Student: The target is an antibiotic biosynthesis monooxygenase from Zymomonas. The site is mostly helical, with some strand and loop residues, and the binder is an antibody Fv.

Target sequence: MPNKKEYKTVVAVIHALPQYDDEVEKGLSDLAIQVRAEPGNVTFMPYRNVSESHSYIVYEIYQNETAFLQHVNAHYTRAFNKMLETAAKGGKSQVLEVSDIL

Starting design: VH: EVQLVQSGAEVKKPGASVKVSCKASGYTFTDYFVHWVRQAPGQGLEWIGGIIAKYRGAIYRRKFQGRVTMTADTSTSTVYMELSSLRSEDTAVYYCARLDALDFDYWGQGTLVTVSS VL: DVQVTQSPSSLSASVGDRVTITCRSSQSINPVIPLNSISWYLHKPGKAPQLLIYEASKRASGVPDRFSGSGSGTDFTLTISSLQPEDFATYYCMQDYKGEFTFGQGTKVEIK

In silico complex, binder last:
Amino acid sequence: MPNKKEYKTVVAVIHALPQYDDEVEKGLSDLAIQVRAEPGNVTFMPYRNVSESHSYIVYEIYQNETAFLQHVNAHYTRAFNKMLETAAKGGKSQVLEVSDIL
Amino acid sequence: EVQLVQSGAEVKKPGASVKVSCKASGYTFTDYFVHWVRQAPGQGLEWIGGIIAKYRGAIYRRKFQGRVTMTADTSTSTVYMELSSLRSEDTAVYYCARLDALDFDYWGQGTLVTVSS
Amino acid sequence: DVQVTQSPSSLSASVGDRVTITCRSSQSINPVIPLNSISWYLHKPGKAPQLLIYEASKRASGVPDRFSGSGSGTDFTLTISSLQPEDFATYYCMQDYKGEFTFGQGTKVEIK
Repeated sequence: MPNKKEYKTVVAVIHALPQYDDEVEKGLSDLAIQVRAEPGNVTFMPYRNVSESHSYIVYEIYQNETAFLQHVNAHYTRAFNKMLETAAKGGKSQVLEVSDIL
Repeated sequence: EVQLVQSGAEVKKPGASVKVSCKASGYTFTDYFVHWVRQAPGQGLEWIGGIIAKYRGAIYRRKFQGRVTMTADTSTSTVYMELSSLRSEDTAVYYCARLDALDFDYWGQGTLVTVSS
Repeated sequence: DVQVTQSPSSLSASVGDRVTITCRSSQSINPVIPLNSISWYLHKPGKAPQLLIYEASKRASGVPDRFSGSGSGTDFTLTISSLQPEDFATYYCMQDYKGEFTFGQGTKVEIK
């Protein structure tokens, strides 16, 4: 039997500039619709960080490395990241690759 | 100014391998895919695959899976495409191109690879 | 597998003519997955391809107003409203479907 799937899990952090907060939130909502339709996406959950204004956290799981790269390569992902160049501190999301501790 | 500069023309025999380089400048190299597209004589454009250095990963068109390897060197901002088990139909001009929200916005000058006996 | 077919394969035209090139995708429309990600490229021998139109209808920076794109579903069109001497080239549409790219076979626009 093949081993358990080696899911690709990432956590993205976005610090929206205050004047662009609504645009970033709407952009994440629209992006979630597209990403959740990807055959290789297992989870795409955007959250607002309640401890920090204009801070967003996105929890993402993809079936494998290739599925994640297809997501990164998708035109709607590229469009969202282009918007962040203006709308976020540092001009991009901070992406953390994570693994299970259990 | 964004630039992609490719290595020079190559002549190879069938069964050999070729490695073409694409040196990027004028942008944050690790943040963008670089893709490879070729044009055989008298043929249209054909997408091969792409790599993004930030995630150390590549996507390949199924036709090329198993024959193509793409790598990136962040210290020199250079992408490499290696195509193995060359055939005469692999004779083409190979282009690297940067992908962003505008699709392929910047292209290298092209590298002619000739596969002949 | 996505197939992208251009029509015509070639055409002859004079400076000042209106030129229309069509691009048809074999993939049916899925409203959840965007299938309107069509771009158009110009390619001249010895030069790298040049992006003209992205997202079916948006002109790339520096592209003259005479170039326009339209279409939806499976059918897309590039129009050159008044052909100029520099416009004699081969034109390609490209579909971006789930991060995989497919070019049409090309349309060669030749001087009459």

Tutor: Every structure and outcome here is computed, not measured. Binder residues carry HC or LC, for heavy or light chain; all others are the target's. Numbering is sequential along each chain.

Student: The first trial is LC K98L, in CDR-L3, where the lysine grazes Pro39 and Gln70. Does binding get worse or better?

Tutor: Much better, the prediction says, making this the best design so far. The leucine rests against Glu38 and Gln70, while CDR-L1 gains contacts with target Ile33, Gln34 and Ala37. A shorter, nonpolar side chain may let both loops settle closer.

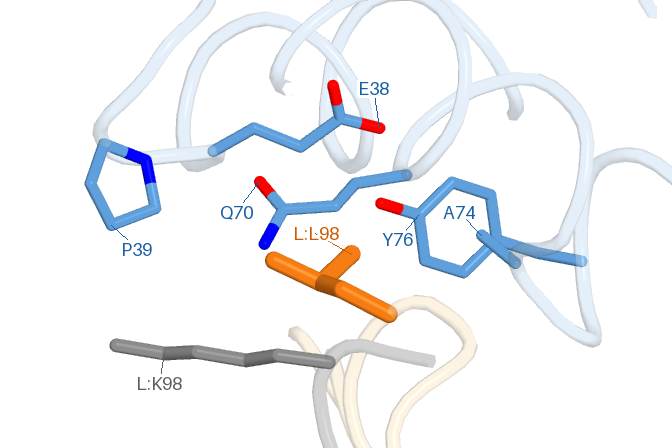
LC K98L near target Glu38, Pro39 and Gln70, with the old side chain gray, the new one orange and target residues blue. In every panel, a dashed line is a polar contact in that particular model; the text counts only contacts that most of the models share.

Student: HC Ile59 touches Leu69 and Gln70, HC Ala101 meets Arg78 and Lys82, and LC Leu35 covers Ala37, Glu38 and Tyr76. Would you expect HC I59V/A101D with LC L35R to help?

Tutor: No, it is expected to hinder engagement badly, and is dropped. The valine loses Gln70, the aspartate loses Arg78, and the arginine only brushes Gln34 and Tyr76. Lost packing probably matters, though no swap is isolated.

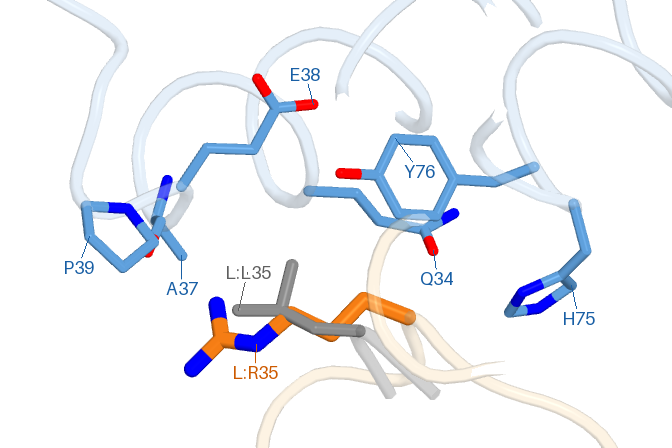
LC L35R near target Gln34, Ala37, Glu38 and Tyr76.

Student: HC Tyr32 skims Glu85, and LC Gly99 has a backbone hydrogen bond to Asn73. HC Y32F with LC G99Q: gain, loss, or wash?

Tutor: A predicted loss, so neither stays. The glutamine keeps that bond and adds one to Gln70, but the phenylalanine has no stable contact and CDR-L1 loses packing. The added bulk may shift the light chain.

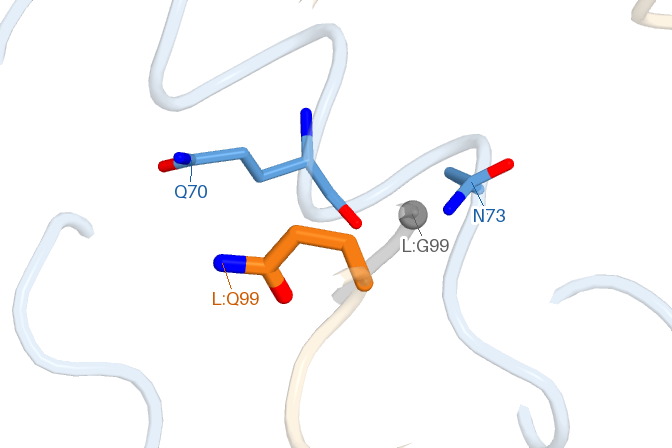
LC G99Q beside target Gln70 and Asn73.

Student: LC Asn36 just reaches His75, and LC Ile38 has no regular target partner. Is LC N36G/I38F worse than the best design so far?

Tutor: No, it is predicted to bind better, and both swaps carry forward. Neither position gains a contact, and LC Leu98 loses Gln70, so the contacts don't explain it.

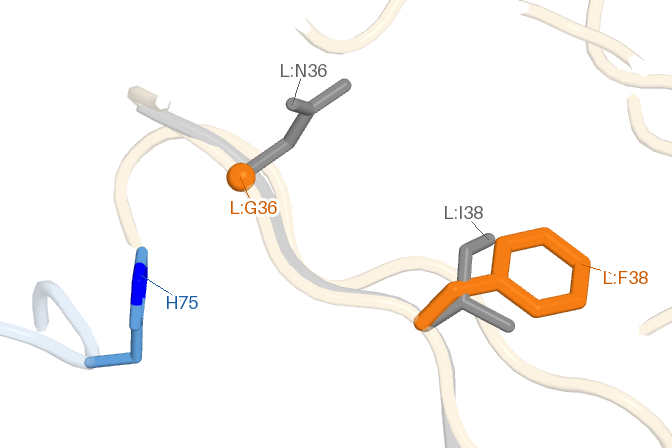
LC N36G/I38F near target His75.

Student: HC Asp103 grazes Arg78, LC Leu98 now lies against Glu38 and Pro39, and LC Glu100 hydrogen-bonds to Gln70. Does HC D103Y with LC L98P/E100L weaken the interaction?

Tutor: Yes, greatly in the model, so the set is discarded. The tyrosine finds no lasting partner, and both LC replacements make only glancing contact. Proline may cost both packing and loop shape, but the three effects can't be separated.

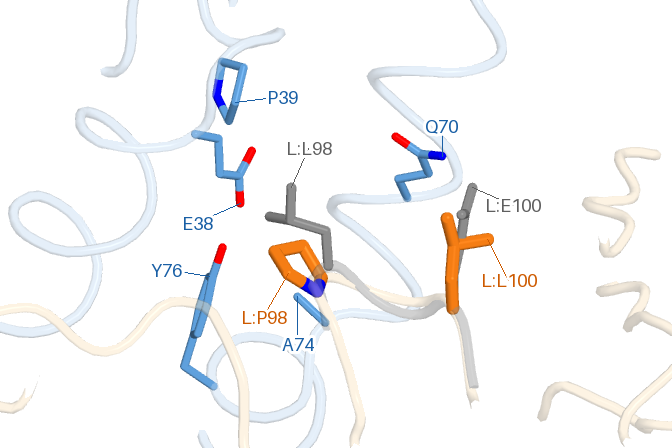
LC L98P/E100L near target Glu38, Pro39 and Gln70.

Student: HC Phe33 sits against Leu69, Val72 and Asn73. Is binding worse or better with HC F33M?

Tutor: Worse, by prediction, so phenylalanine stays. Methionine reaches only Asn73, and HC His35 loses its hydrogen bond to that residue. The broad ring seems to cover this nonpolar helix face better than a flexible chain.

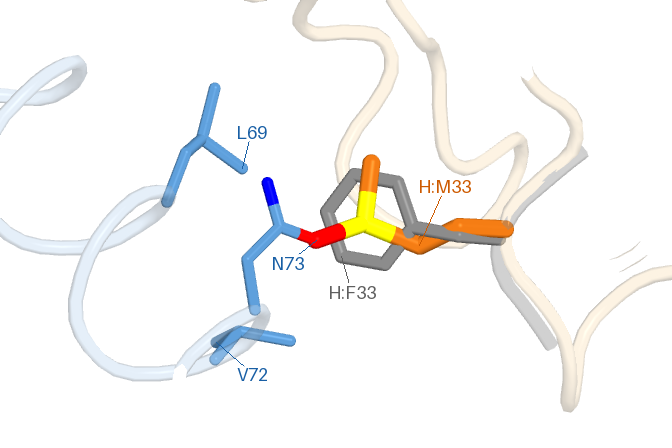
HC F33M beside target Leu69, Val72 and Asn73.

Student: HC Tyr55 contacts Phe68, Val72 and Val95, HC Leu99 leans on Arg78, and LC Gly99 bonds to Asn73. Should HC Y55M/L99H with LC G99S help?

Tutor: No, modelled engagement falls sharply, and none is kept. Methionine trades Val95 for Leu69. Histidine hydrogen-bonds to Asn73 and serine to the Gln70 backbone, but earlier bonds to Asn73 vanish, as does HC Asp31's salt bridge with Lys92. The new bonds apparently can't repay those losses.

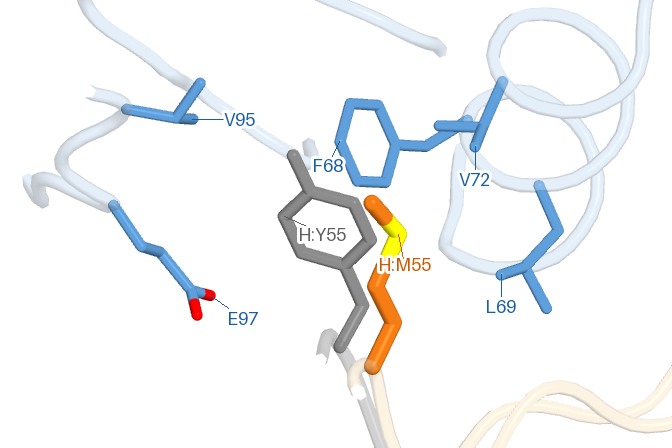
HC Y55M among target Phe68, Leu69, Val72 and Val95.

Student: A quick check on LC E100M, replacing the glutamate that bonds to Gln70: gain, loss, or wash?

Tutor: A computed wash, so glutamate remains. Methionine merely brushes Gln70, suggesting that the hydrogen bond is worth little, perhaps because water competes for it.

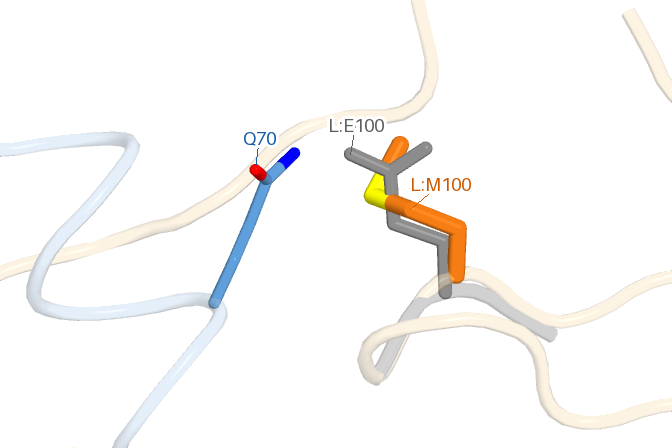
LC E100M beside target Gln70.

Student: HC Ala58 skims Leu69, and LC Leu98 touches Glu38 and Pro39. Does HC A58S with LC L98F bind worse than the best design so far?

Tutor: Yes, it is predicted to, and is set aside. Serine still skims Leu69. Phenylalanine adds Ala37 and Tyr76, but LC Leu35 loses Glu38 and Tyr76, so the ring may crowd its neighbor off a shared patch.

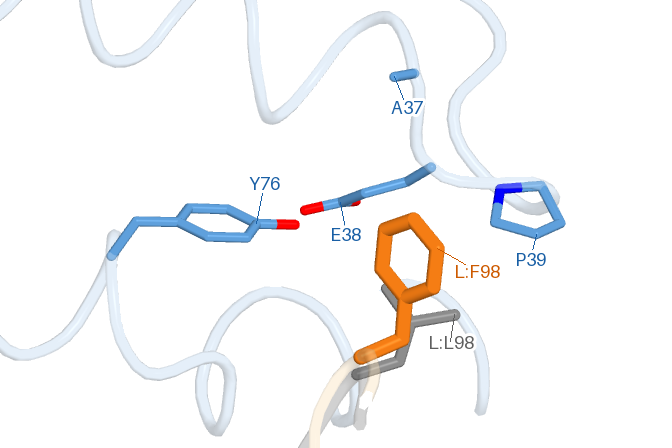
LC L98F near target Ala37, Glu38, Pro39 and Tyr76.

Student: LC Ser37 rests on His75, while HC Phe104 and LC Ile29 lack consistent target contacts. Does HC F104E with LC I29L/S37V weaken the interaction?

Tutor: No, the modelled interaction tightens, and all three carry forward. Valine stays on His75, and the other two still don't engage. HC Leu102 gains Ala79 and Lys82, as HC Leu99 leaves Arg78 and HC Ala101 leaves Lys82. CDR-H3 may be better seated, but no single swap can take the credit.

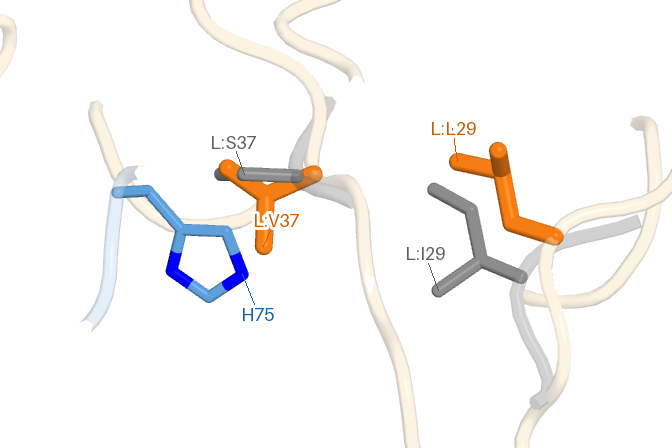
LC I29L/S37V near target His75.

Student: HC Y55Q replaces the ring lying against Phe68, Val72 and Val95. Worse or better?

Tutor: Far worse in the prediction, so tyrosine stays. Glutamine touches Phe68 and Leu69 but misses both valines, and HC Asp100 loses its backbone bond to Arg78. Methionine also missed Val95, so spanning this hydrophobic patch probably takes a ring.

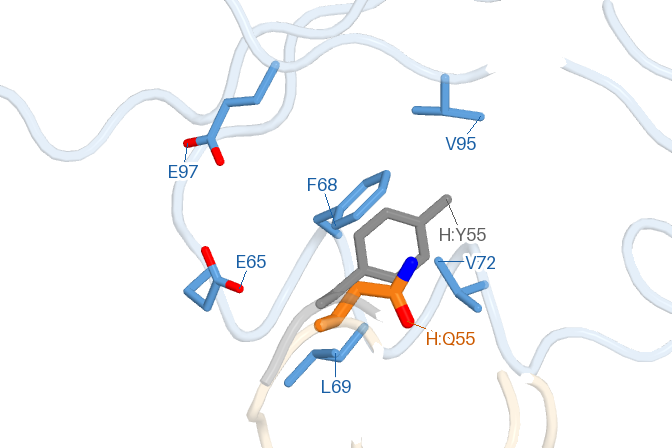
HC Y55Q among target Phe68, Leu69, Val72 and Val95.

Student: HC Thr30 has no settled contact, HC Lys54 grazes Ser93 and Glu97, and HC Ala58 grazes Leu69. Would HC T30D/K54E/A58P help?

Tutor: No, it is expected to hinder binding, and isn't adopted. Neither acid finds a partner, proline still grazes Leu69, and HC Tyr55 loses Val95. The swaps may disturb the loop that positions that tyrosine.

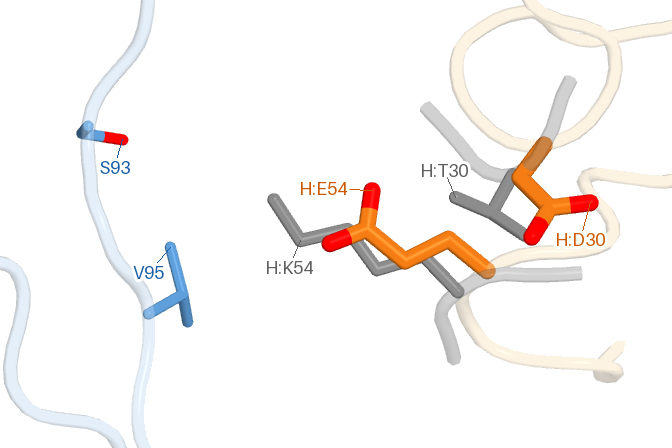
HC T30D/K54E near target Ser93 and Val95.

Student: HC Phe33 covers Leu69, Val72 and Asn73, while HC Gly57 hardly reaches Leu69. HC F33N/G57W: gain, loss, or wash?

Tutor: A large predicted loss, so both are dropped. Asparagine hydrogen-bonds to Asn73, tryptophan meets Thr66 and Leu69, and HC Ile52 picks up the phenylalanine's partners. Yet HC Tyr55 loses Val95, HC Ile59 loses Leu69, and LC Gly99 loses its Asn73 bond. The rearranged interface presumably fits less well.

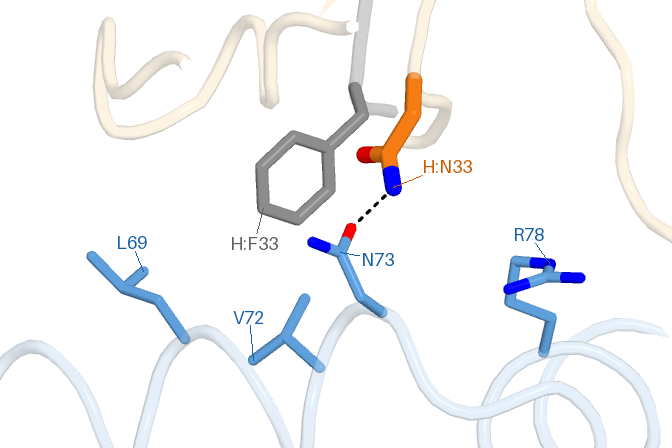
HC F33N beside target Leu69, Val72 and Asn73.

Student: HC His35 and HC Ala101 now only brush Asn73 and Arg78, respectively, and LC Ile33 contacts target Ile33 and Ala37. Is HC H35Q/A101T with LC I33Q worse than the best design so far?

Tutor: No, it is computed to be about equivalent, and isn't kept. HC Gln35 hydrogen-bonds to Asn73 and HC Thr101 to Arg78, while LC Gln33 loses Ala37. These effects may cancel, or each may be small.

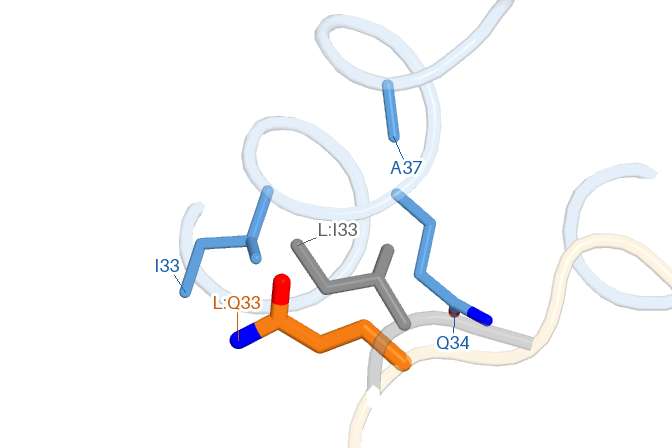
LC I33Q near target Ile33, Gln34 and Ala37.

Student: LC Val37 touches His75, LC Gly99 bonds to Asn73, and LC Phe101 skims Asn73 and Arg78. Does LC V37Q/G99L/F101N weaken the interaction?

Tutor: Yes, severely in the model, so it is discarded. Glutamine keeps His75, asparagine has no firm contact, and leucine lies against Leu69, Gln70 and Asn73 without the backbone bond. Glycine may suit this close approach, though it is never replaced alone.

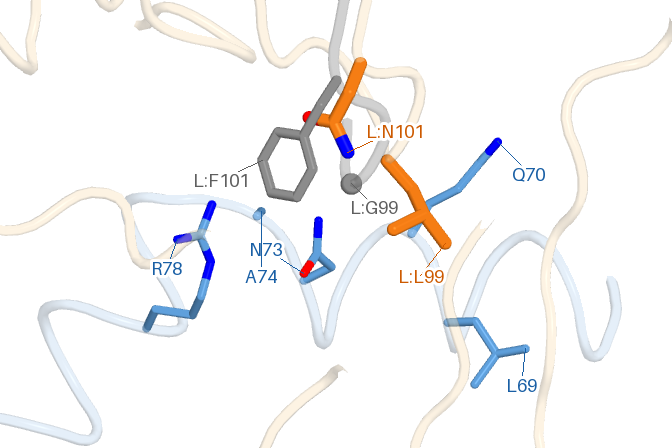
LC G99L/F101N near target Leu69, Gln70, Asn73 and Arg78.

Student: Which design comes out best overall?

Tutor: The one carrying HC F104E and LC I29L/N36G/S37V/I38F/K98L. It is predicted to bind far better than the start, with a confidently modelled interface.

Final design: VH: EVQLVQSGAEVKKPGASVKVSCKASGYTFTDYFVHWVRQAPGQGLEWIGGIIAKYRGAIYRRKFQGRVTMTADTSTSTVYMELSSLRSEDTAVYYCARLDALDEDYWGQGTLVTVSS VL: DVQVTQSPSSLSASVGDRVTITCRSSQSLNPVIPLGVFSWYLHKPGKAPQLLIYEASKRASGVPDRFSGSGSGTDFTLTISSLQPEDFATYYCMQDYLGEFTFGQGTKVEIK

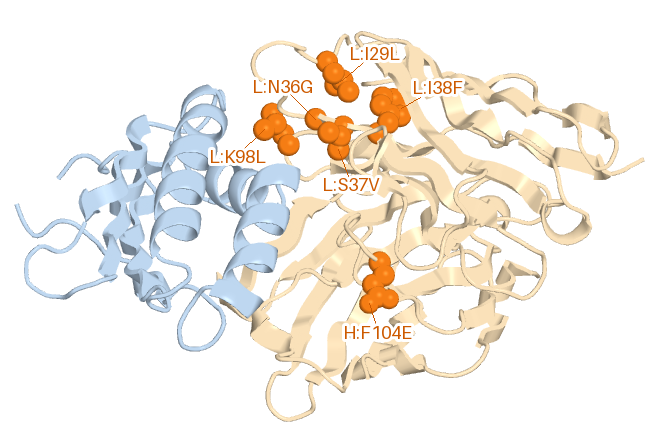
The whole final complex, with the target pale blue, the binder pale orange and side chains that differ from the start as orange spheres.

Student: So what does this target want from a binder?

Tutor: The predictions favor aromatic rings at HC 33 and HC 55, over Phe68, Leu69, Val72 and Val95, and leucine at LC 98, against Glu38. Single swaps support each. Further nonpolar packing comes from HC Ile59 on Leu69, HC Leu102 around Ala79, LC Ile33 and LC Leu35 around Ala37, and LC Val37 on His75.

The favored design also has salt bridges from HC Asp31 to Lys92 and LC Asp96 to Arg78, a hydrogen bond from HC Tyr32 to Glu85, and backbone bonds from HC Asp100 to Arg78, LC Pro34 to Gln34 and LC Gly99 to Asn73.

The predictions argue against flexible or polar replacements for those rings. Less certainly, since the swaps come in groups, they disfavor arginine at LC 35, proline or phenylalanine at LC 98, and replacing LC Gly99. Overall, they favor preserving snug packing over adding hydrogen bonds at its expense.